How can a binder grip a surface where small nonpolar side chains and prolines lie among acidic groups? Covering the nonpolar parts is generally favorable, but taking water from a charge without offering it a partner is costly. This is the problem posed by a largely helix-and-loop site on EthD, an ethyl tert-butyl ether degradation protein from Sphingomonadales.

The target's sequence: MAKLIVYYPRHEGHKFDRDYYKGTHMDVVNDAWGPHGLTGADVSWPYDDSQPFACLVALNFGSQDEIDAALGSPGTPGVLADVARFTDIEPAIYRTA

The starting 92-residue minibinder: MSEEEEKRFFTRQMIKQFPIILEIMRRAIEGPDEEKFRMLSKGFMEHAEIFVKGIEMSGEAAERFLRSMQRIVDEYTRLFEESMRRHRRRNQ

This is the structural model for those sequences.
């Protein structure tokens, strides 16, 4: 079991459309990475404005090999292209064991 | 964001992805899986094609860039084939 954490470090005046993220963006992600072992997405919102991230998602995979396949897949450019639709924050990743 | 800002944002994300895909391909060589390696090679070239279109690269520059990206894939393919040969020898 492995997780790909995607997080969005806030900056002053950032934009983040939560409804788009939960709906349309997650559909894009599932379409692109579901074939590569993505089994779930646990989205977390900041408790208050003092938190460092505007959003953090834990994407669940069965293995590090599946995360590799997802990130390197032909569908990933579409996921990257969709980010501008909901935020101006550059996403960062953190891979867990 | 303005249209220009969105284009720059997209470009930065695409540039960051190239080395990530290459490292994933390198790891796939070490535990050789032909179907996985072919999928990753296709993904790398598709990424390069989308990048070229997204930054509106000229026809000549685009051809040169894509040929360079293909040369990288060709080198990884040679390494993959060597890895497959080593894997078969270990099973004898």
């Amino acid at each position: 079991m492995a997780k790909l954490i995607v997080y969005y470090p806030r900056h002053e005046g950032h934009k983040f459309d939560r409804d788009y993220y939960k709906g349309t963006h997650m559909d894009v992600v599932n379409d692109a990475w579901g074939p590569h072992g993505l089994t779930g997405a646990d989205v977390s919102w900041p408790y208050d404005d003092s938190q460092p991230f505007a959003c953090l998602v834990a994407l669940n995979f069965g293995s590090q090999d599946e995360i590799d396949a997802a990130l390197g897949s032909p569908g990933t450019p579409g996921v990257l292209a969709d980010v501008a639709r909901f935020t101006d924050i550059e996403p960062a990743i953190y891979r867990t064991a | 964001m303005s249209e220009e800002e969105e284009k720059r944002f997209f470009t930065r994300q695409m540039i960051k992805q190239f080395p990530i895909i290459l490292e994933i391909m390198r790891r796939a060589i070490e535990g050789p899986d032909e179907e996985k390696f072919r999928m990753l090679s296709k993904g790398f070239m598709e990424h390069a094609e989308i990048f070229v279109k997204g930054i509106e690269m000229s026809g000549e520059a685009a051809e040169r860039f894509l040929r360079s990206m293909q040369r990288i894939v060709d080198e990884y393919t040679r390494l993959f084939e060597e890895s497959m040969r080593r894997h078969r020898r270990r099973n004898q």

None of these binders has been made or assayed, so structures and binding effects alike are predictions. The binder meets the target mainly through its first two helices. Each mutant edits the baseline, meaning the best binder so far.

What does F9L+I24R do? In the binder's first helix, F9 lies against target V83, A84, D88, I89 and E90, while I24 touches target D68 and L71.

Predicted binding is much weaker, and no reliable bound arrangement emerges. Leucine may cover too little of the ring's broad patch, or arginine may be awkward beside target L71.

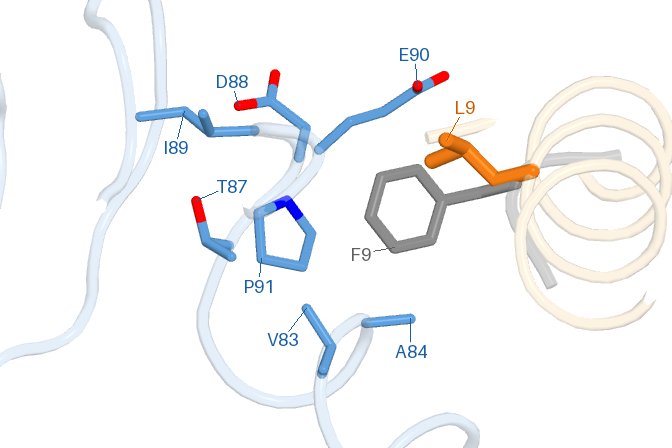
F9L is overlaid on the baseline pose, with the old side chain gray, the new one orange and target V83, A84 and T87 through P91 blue. Here and below, any dashes link polar atoms that lie close in one sampled model; only those that persist from model to model count as bonds in the text.

How does F9Y+H47F fare, adding a hydroxyl to that same ring and replacing a second-helix histidine that touches target P77?

The predicted effect is strongly negative. Y9 hydrogen-bonds to the backbone of target I89 but loses D88, and F47 reaches target P77 and L80. These contacts do not readily explain so large a loss.

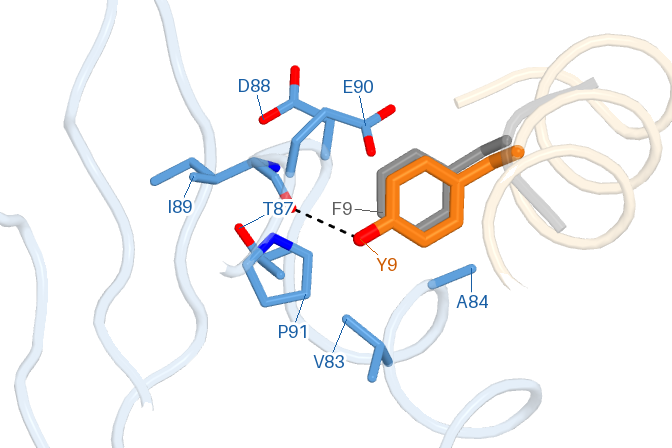
F9Y is shown with target V83, A84 and T87 through P91.

What follows from G43M+I50L in the second helix, where G43 grazes target G72, S73 and P74, and I50 rests on target P77?

Predicted binding weakens sharply, leaving the binder's placement uncertain. Glycine may allow a close approach that methionine blocks, though the reshaped side chain at 50 could contribute.

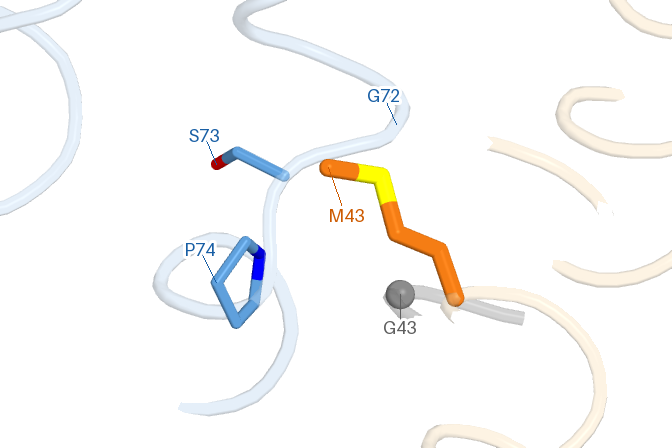
G43M appears beside target G72, S73 and P74.

What about R27K+G43L? Besides that glycine, it replaces a first-helix arginine that forms a salt bridge with target D68 but sits near the positive target R95.

This mutant has much weaker predicted binding and no dependable pose. Both mutants that enlarge position 43 fare alike, which suggests crowding, although neither isolates it.

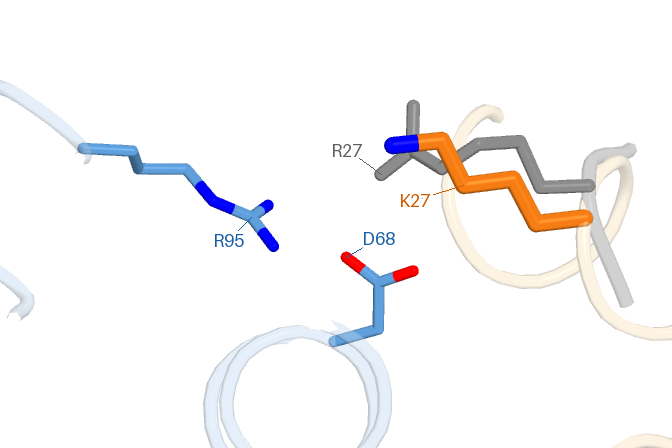
R27K is overlaid on the baseline pose near target D68 and R95.

How does M1F+E6F affect the binder's N-terminal end, where M1 touches target A84 and D88, and E6 just brushes A84?

The predicted effect is negative. F1 keeps methionine's partners and F6 meets target A84, but binder M39, L40 and H47 lose contacts with target S73, G72 and P77, respectively. The added rings may unsettle the second helix.

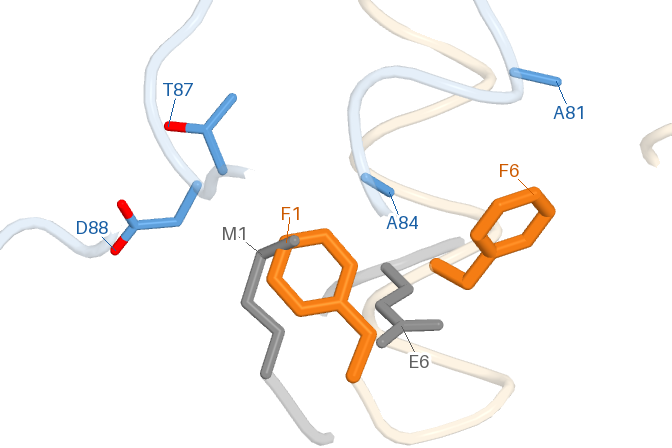
M1F+E6F is drawn with target A81, A84, T87 and D88.

What comes of M14R+I24M, given that M14 in the first helix touches target L80, and I24 meets target D68 and L71?

Predicted binding is far weaker, with no convincing complex. A charge placed against nonpolar target L80 is a plausible cause, since the other edit preserves hydrophobic character.

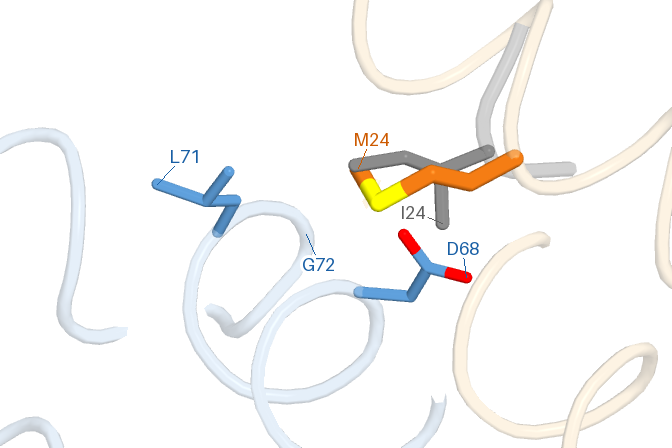
I24M is shown near target D68, L71 and G72.

Where does M39H+G43Q lead? Binder M39 covers target A69, S73 and P74, one helical turn from the lightly touching G43.

The predicted effect is large and negative, and the binder cannot be placed reliably. Polar glutamine joins methionine and leucine among the unsuccessful replacements for glycine, pointing to size, though losing M39 may also matter.

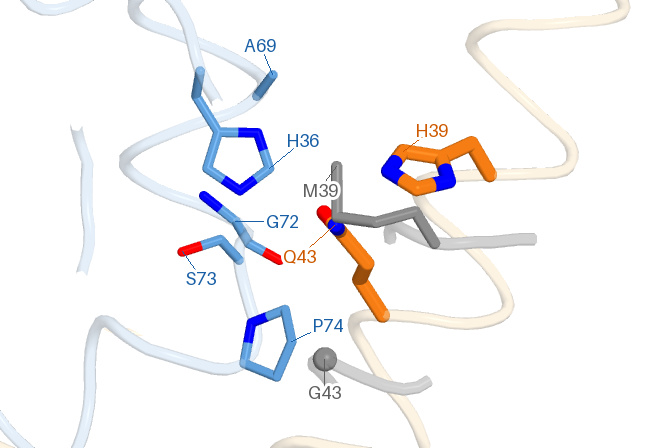
M39H+G43Q appears with target H36, A69, G72, S73 and P74.

What does Q13L+S41A change? Q13 in the first helix only skims target L80, E90 and P91, and S41 in the second has no lasting target contact.

Predicted binding is stronger, and this mutant becomes the baseline. L13 settles against target V83, E90 and P91, while A41 stays unengaged. Leucine probably fills a partly nonpolar space, but alanine could also help by favoring a helix.

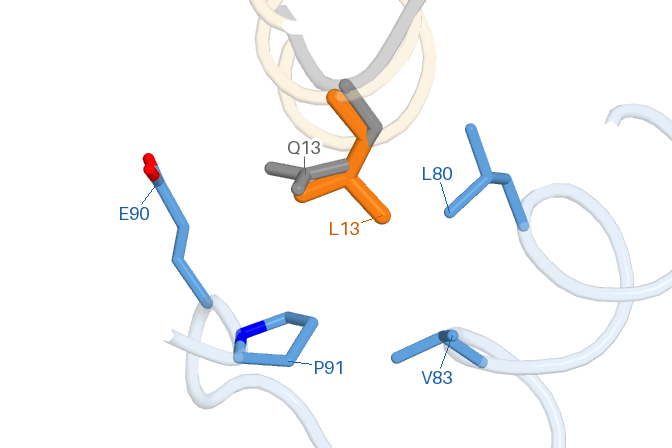
Q13L is drawn among target L80, V83, E90 and P91.

How does this baseline respond to F9Y+I24F, which alters the ring lying across target V83, A84 and D88 through E90, and the isoleucine beside target D68 and L71?

Binding is predicted to be much weaker, and no pose is trustworthy. Both Y9 mutants now fare poorly, so the hydroxyl may be hard to accommodate, but a rigid ring at 24 is also suspect.

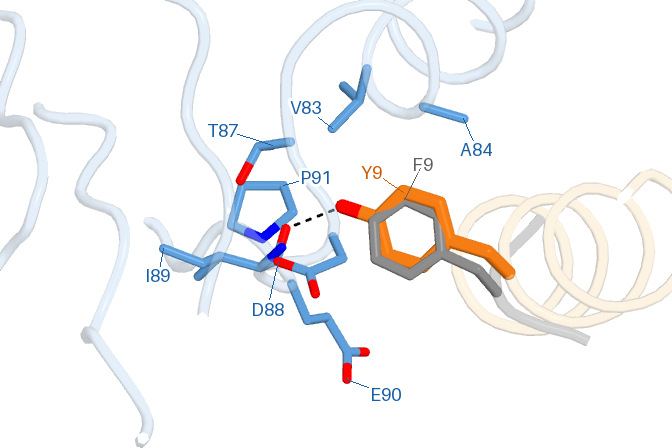
F9Y sits beside target V83, A84 and T87 through P91.

What happens with L13W+I24Y, when L13 touches target V83, E90 and P91, and I24 still meets target D68 and L71?

The predicted effect is strongly negative. The binder shifts, neither new ring keeps a target contact, and binder Q17 loses its hydrogen bond to the backbone of target L71. One or both rings are probably too bulky.

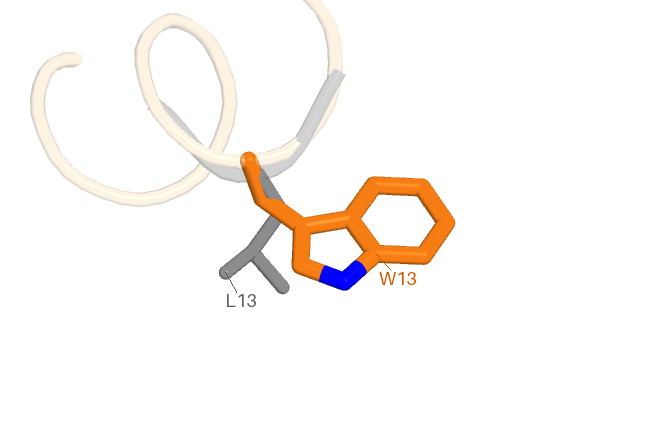
L13W is shown with the old binder overlaid on the new pose and no target residue near enough to draw.

What results from I24M+G54M? I24 contacts target D68 and L71, whereas G54 in the second helix has no consistent partner.

The predicted effect is positive, so both edits join the baseline. M24 keeps the same partners, M54 grazes target P77 and A81, and binder E6 gains a salt bridge with target R85. Flexible methionine may fit well at 24, or replacing glycine may steady the helix. The result also casts suspicion on M14R in the earlier M14R+I24M.

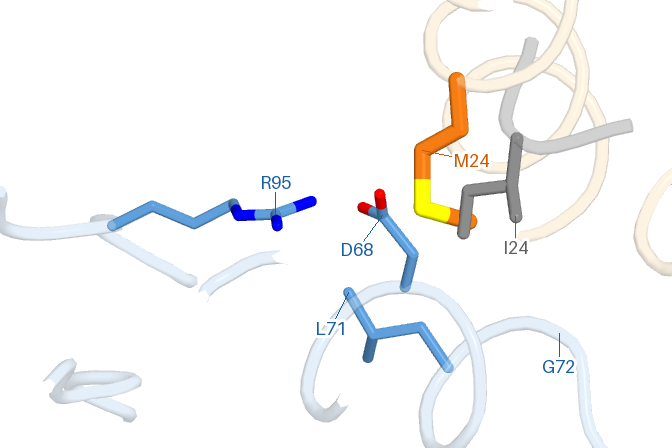
I24M appears with target D68, L71, G72 and R95.

How does K16Y+E46S fare, where K16 in the first helix forms a salt bridge with target E90, and E46 in the second leans on target P74?

Predicted binding is weaker. Y16 hardly reaches E90, and S46 has no stable contact. A new hydrogen bond from binder H47 to the backbone of target G72 apparently fails to compensate.

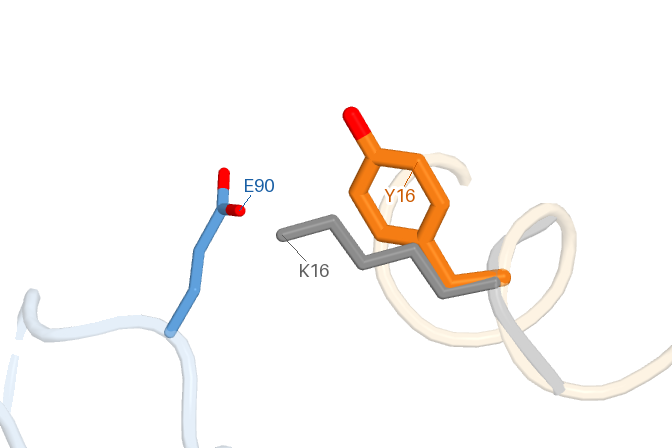
K16Y is drawn beside target E90.

What does E6Q+K16E do? In the first helix, E6 touches target A84 and pairs with target R85, while K16 pairs with target E90.

Much weaker binding is predicted, without a reliable pose. Neither replacement can preserve its salt bridge, and E16 would probably repel E90.

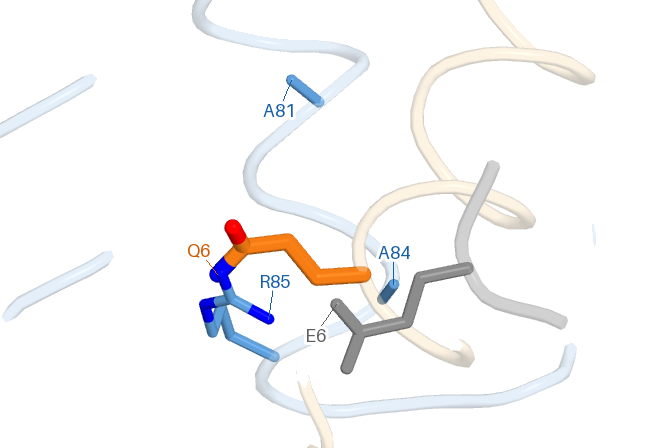
E6Q is overlaid on the baseline pose near target A81, A84 and R85.

What follows from F10P+M14Y, with first-helix F10 now against target L80 and A81, and M14 against target P77?

The predicted effect is heavily negative, and the bound arrangement is unresolved. Proline removes a broad nonpolar surface and tends to break helices, making it a likely cause, though tyrosine could also crowd the interface.

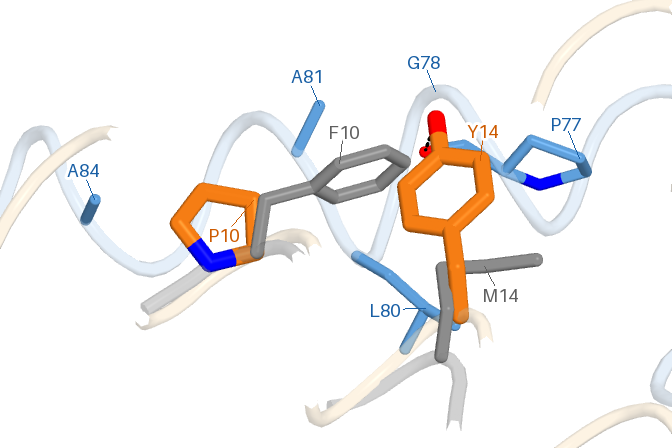
F10P+M14Y is shown with target P77, G78, L80, A81 and A84.

And K16R+H47V? K16 pairs with target E90, while H47 now touches target G72, S73 and P77 and hydrogen-bonds to the backbone of target L71.

Predicted binding is about the same, so the baseline stays. R16 preserves the salt bridge, and V47 retains only target P77. Histidine's extra contacts may be dispensable, unless arginine offsets their loss.

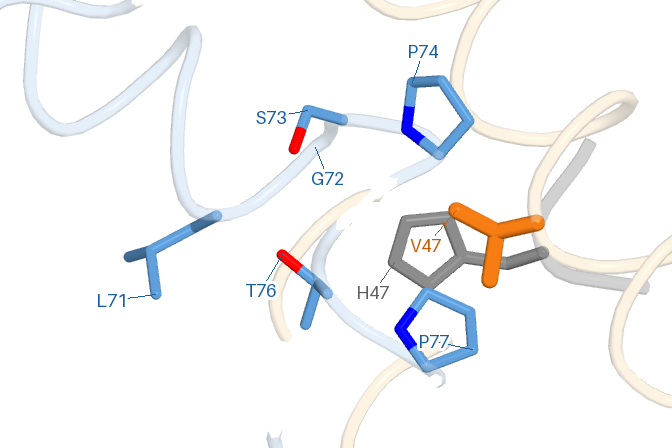
H47V appears beside target L71 through P74, T76 and P77.

What comes of E6L+F9L, replacing the partner of target A84 and R85, and the ring spanning target V83, A84, D88, I89 and E90?

Predicted binding becomes far weaker. Each leucine touches only target A84. Losing both a salt bridge and most of the ring's coverage probably accounts for the drop.

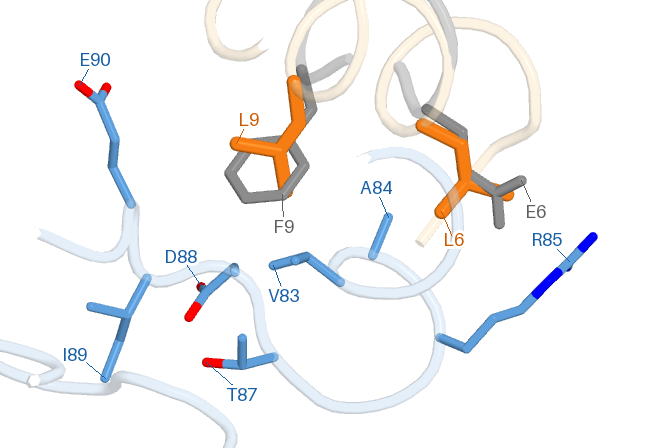
E6L+F9L is drawn with target V83, A84, R85 and T87 through E90.

How does F9H+L13A compare? It changes that same ring and the leucine one turn along, now touching target L80, V83, E90 and P91.

The predicted effect is roughly neutral, and the baseline is kept. H9 holds target V83, A84 and D88 and hydrogen-bonds to the I89 backbone, while A13 touches only target L80. A compact ring with a polar bond may make up for the reduced coverage.

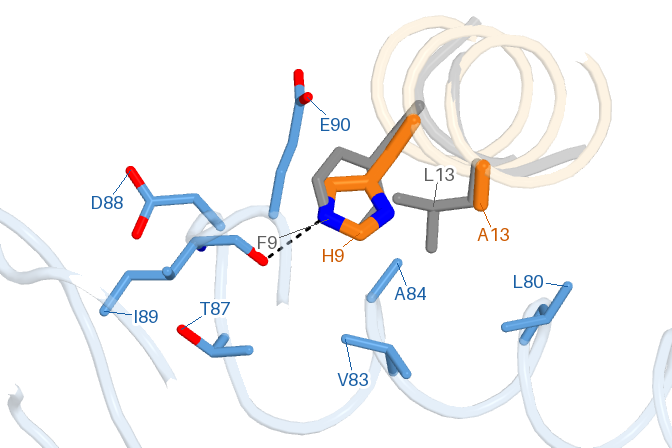
F9H+L13A is shown with target L80, V83, A84 and T87 through E90.

What about L13M+L40Y, where L13 has those same partners and L40 in the second helix only brushes target D68 and G72?

Predicted binding weakens. M13 keeps its predecessor's partners except target E90. Y40 hydrogen-bonds to target D68, but binder K36 loses its salt bridge there, so tyrosine may be displacing a more useful partner.

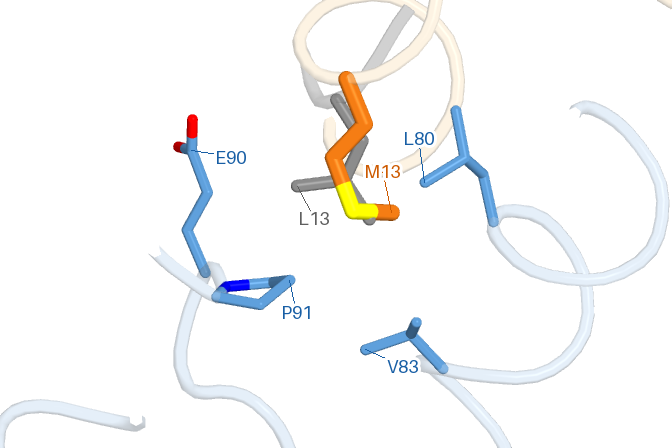
L13M sits among target L80, V83, E90 and P91.

What happens with L13K+I20M in the first helix, where L13 meets target L80, V83, E90 and P91, and I20 touches I93 on a target strand?

The predicted effect is strongly negative. K13 lies against target L80, V83 and P91 without pairing with E90, and M20 trades target I93 for L71. An unpaired charge in nonpolar surroundings is a likely cost, and the lost strand contact may add to it.

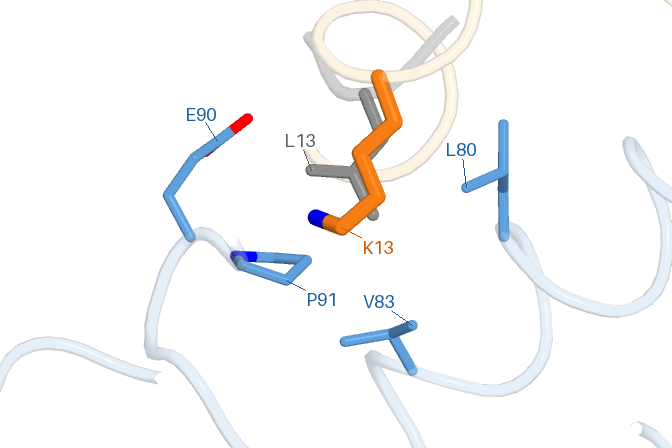
L13K appears with target L80, V83, E90 and P91.

The best design overall carries Q13L+I24M+S41A+G54M. Its predicted binding is much stronger than the starting binder's, and its interface is modelled with confidence.

Its sequence: MSEEEEKRFFTRLMIKQFPIILEMMRRAIEGPDEEKFRMLAKGFMEHAEIFVKMIEMSGEAAERFLRSMQRIVDEYTRLFEESMRRHRRRNQ

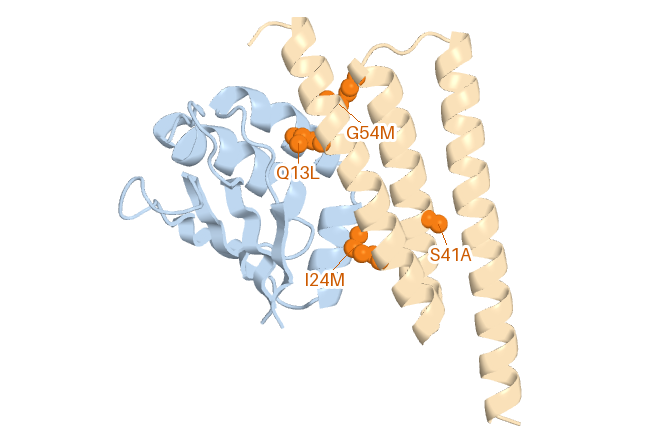
The whole final complex shows the target in pale blue, the binder in pale orange and the side chains changed from the start as orange spheres.

The predictions favor a nonpolar first-helix face bordered by matching charges. Binder F9, F10, L13 and M14 cover the target surface around P77, L80, A81, V83, A84 and P91. Position 9 appears to need a compact ring, either phenylalanine or, alongside A13, histidine. Leucine suits position 13 and flexible methionine suits 24, while binder Q17 hydrogen-bonds to the backbone of target L71. Around these, binder E6 pairs with target R85, binder R12 and K16 with target E90, and binder K36 with target D65 and D68. Arginine also appears acceptable at 16.

On the second helix, the predictions favor keeping G43 where the binder passes target G72 through P74, with A41 and M54 as possible helix stabilizers. They disfavor leucine or tyrosine at binder position 9, large rings at 13 or 24, positive charges at 13, 14 or 24, proline at 10, and loss of the charges at 6 and 16. Because every mutant combines edits, each of these single-position preferences remains an inference.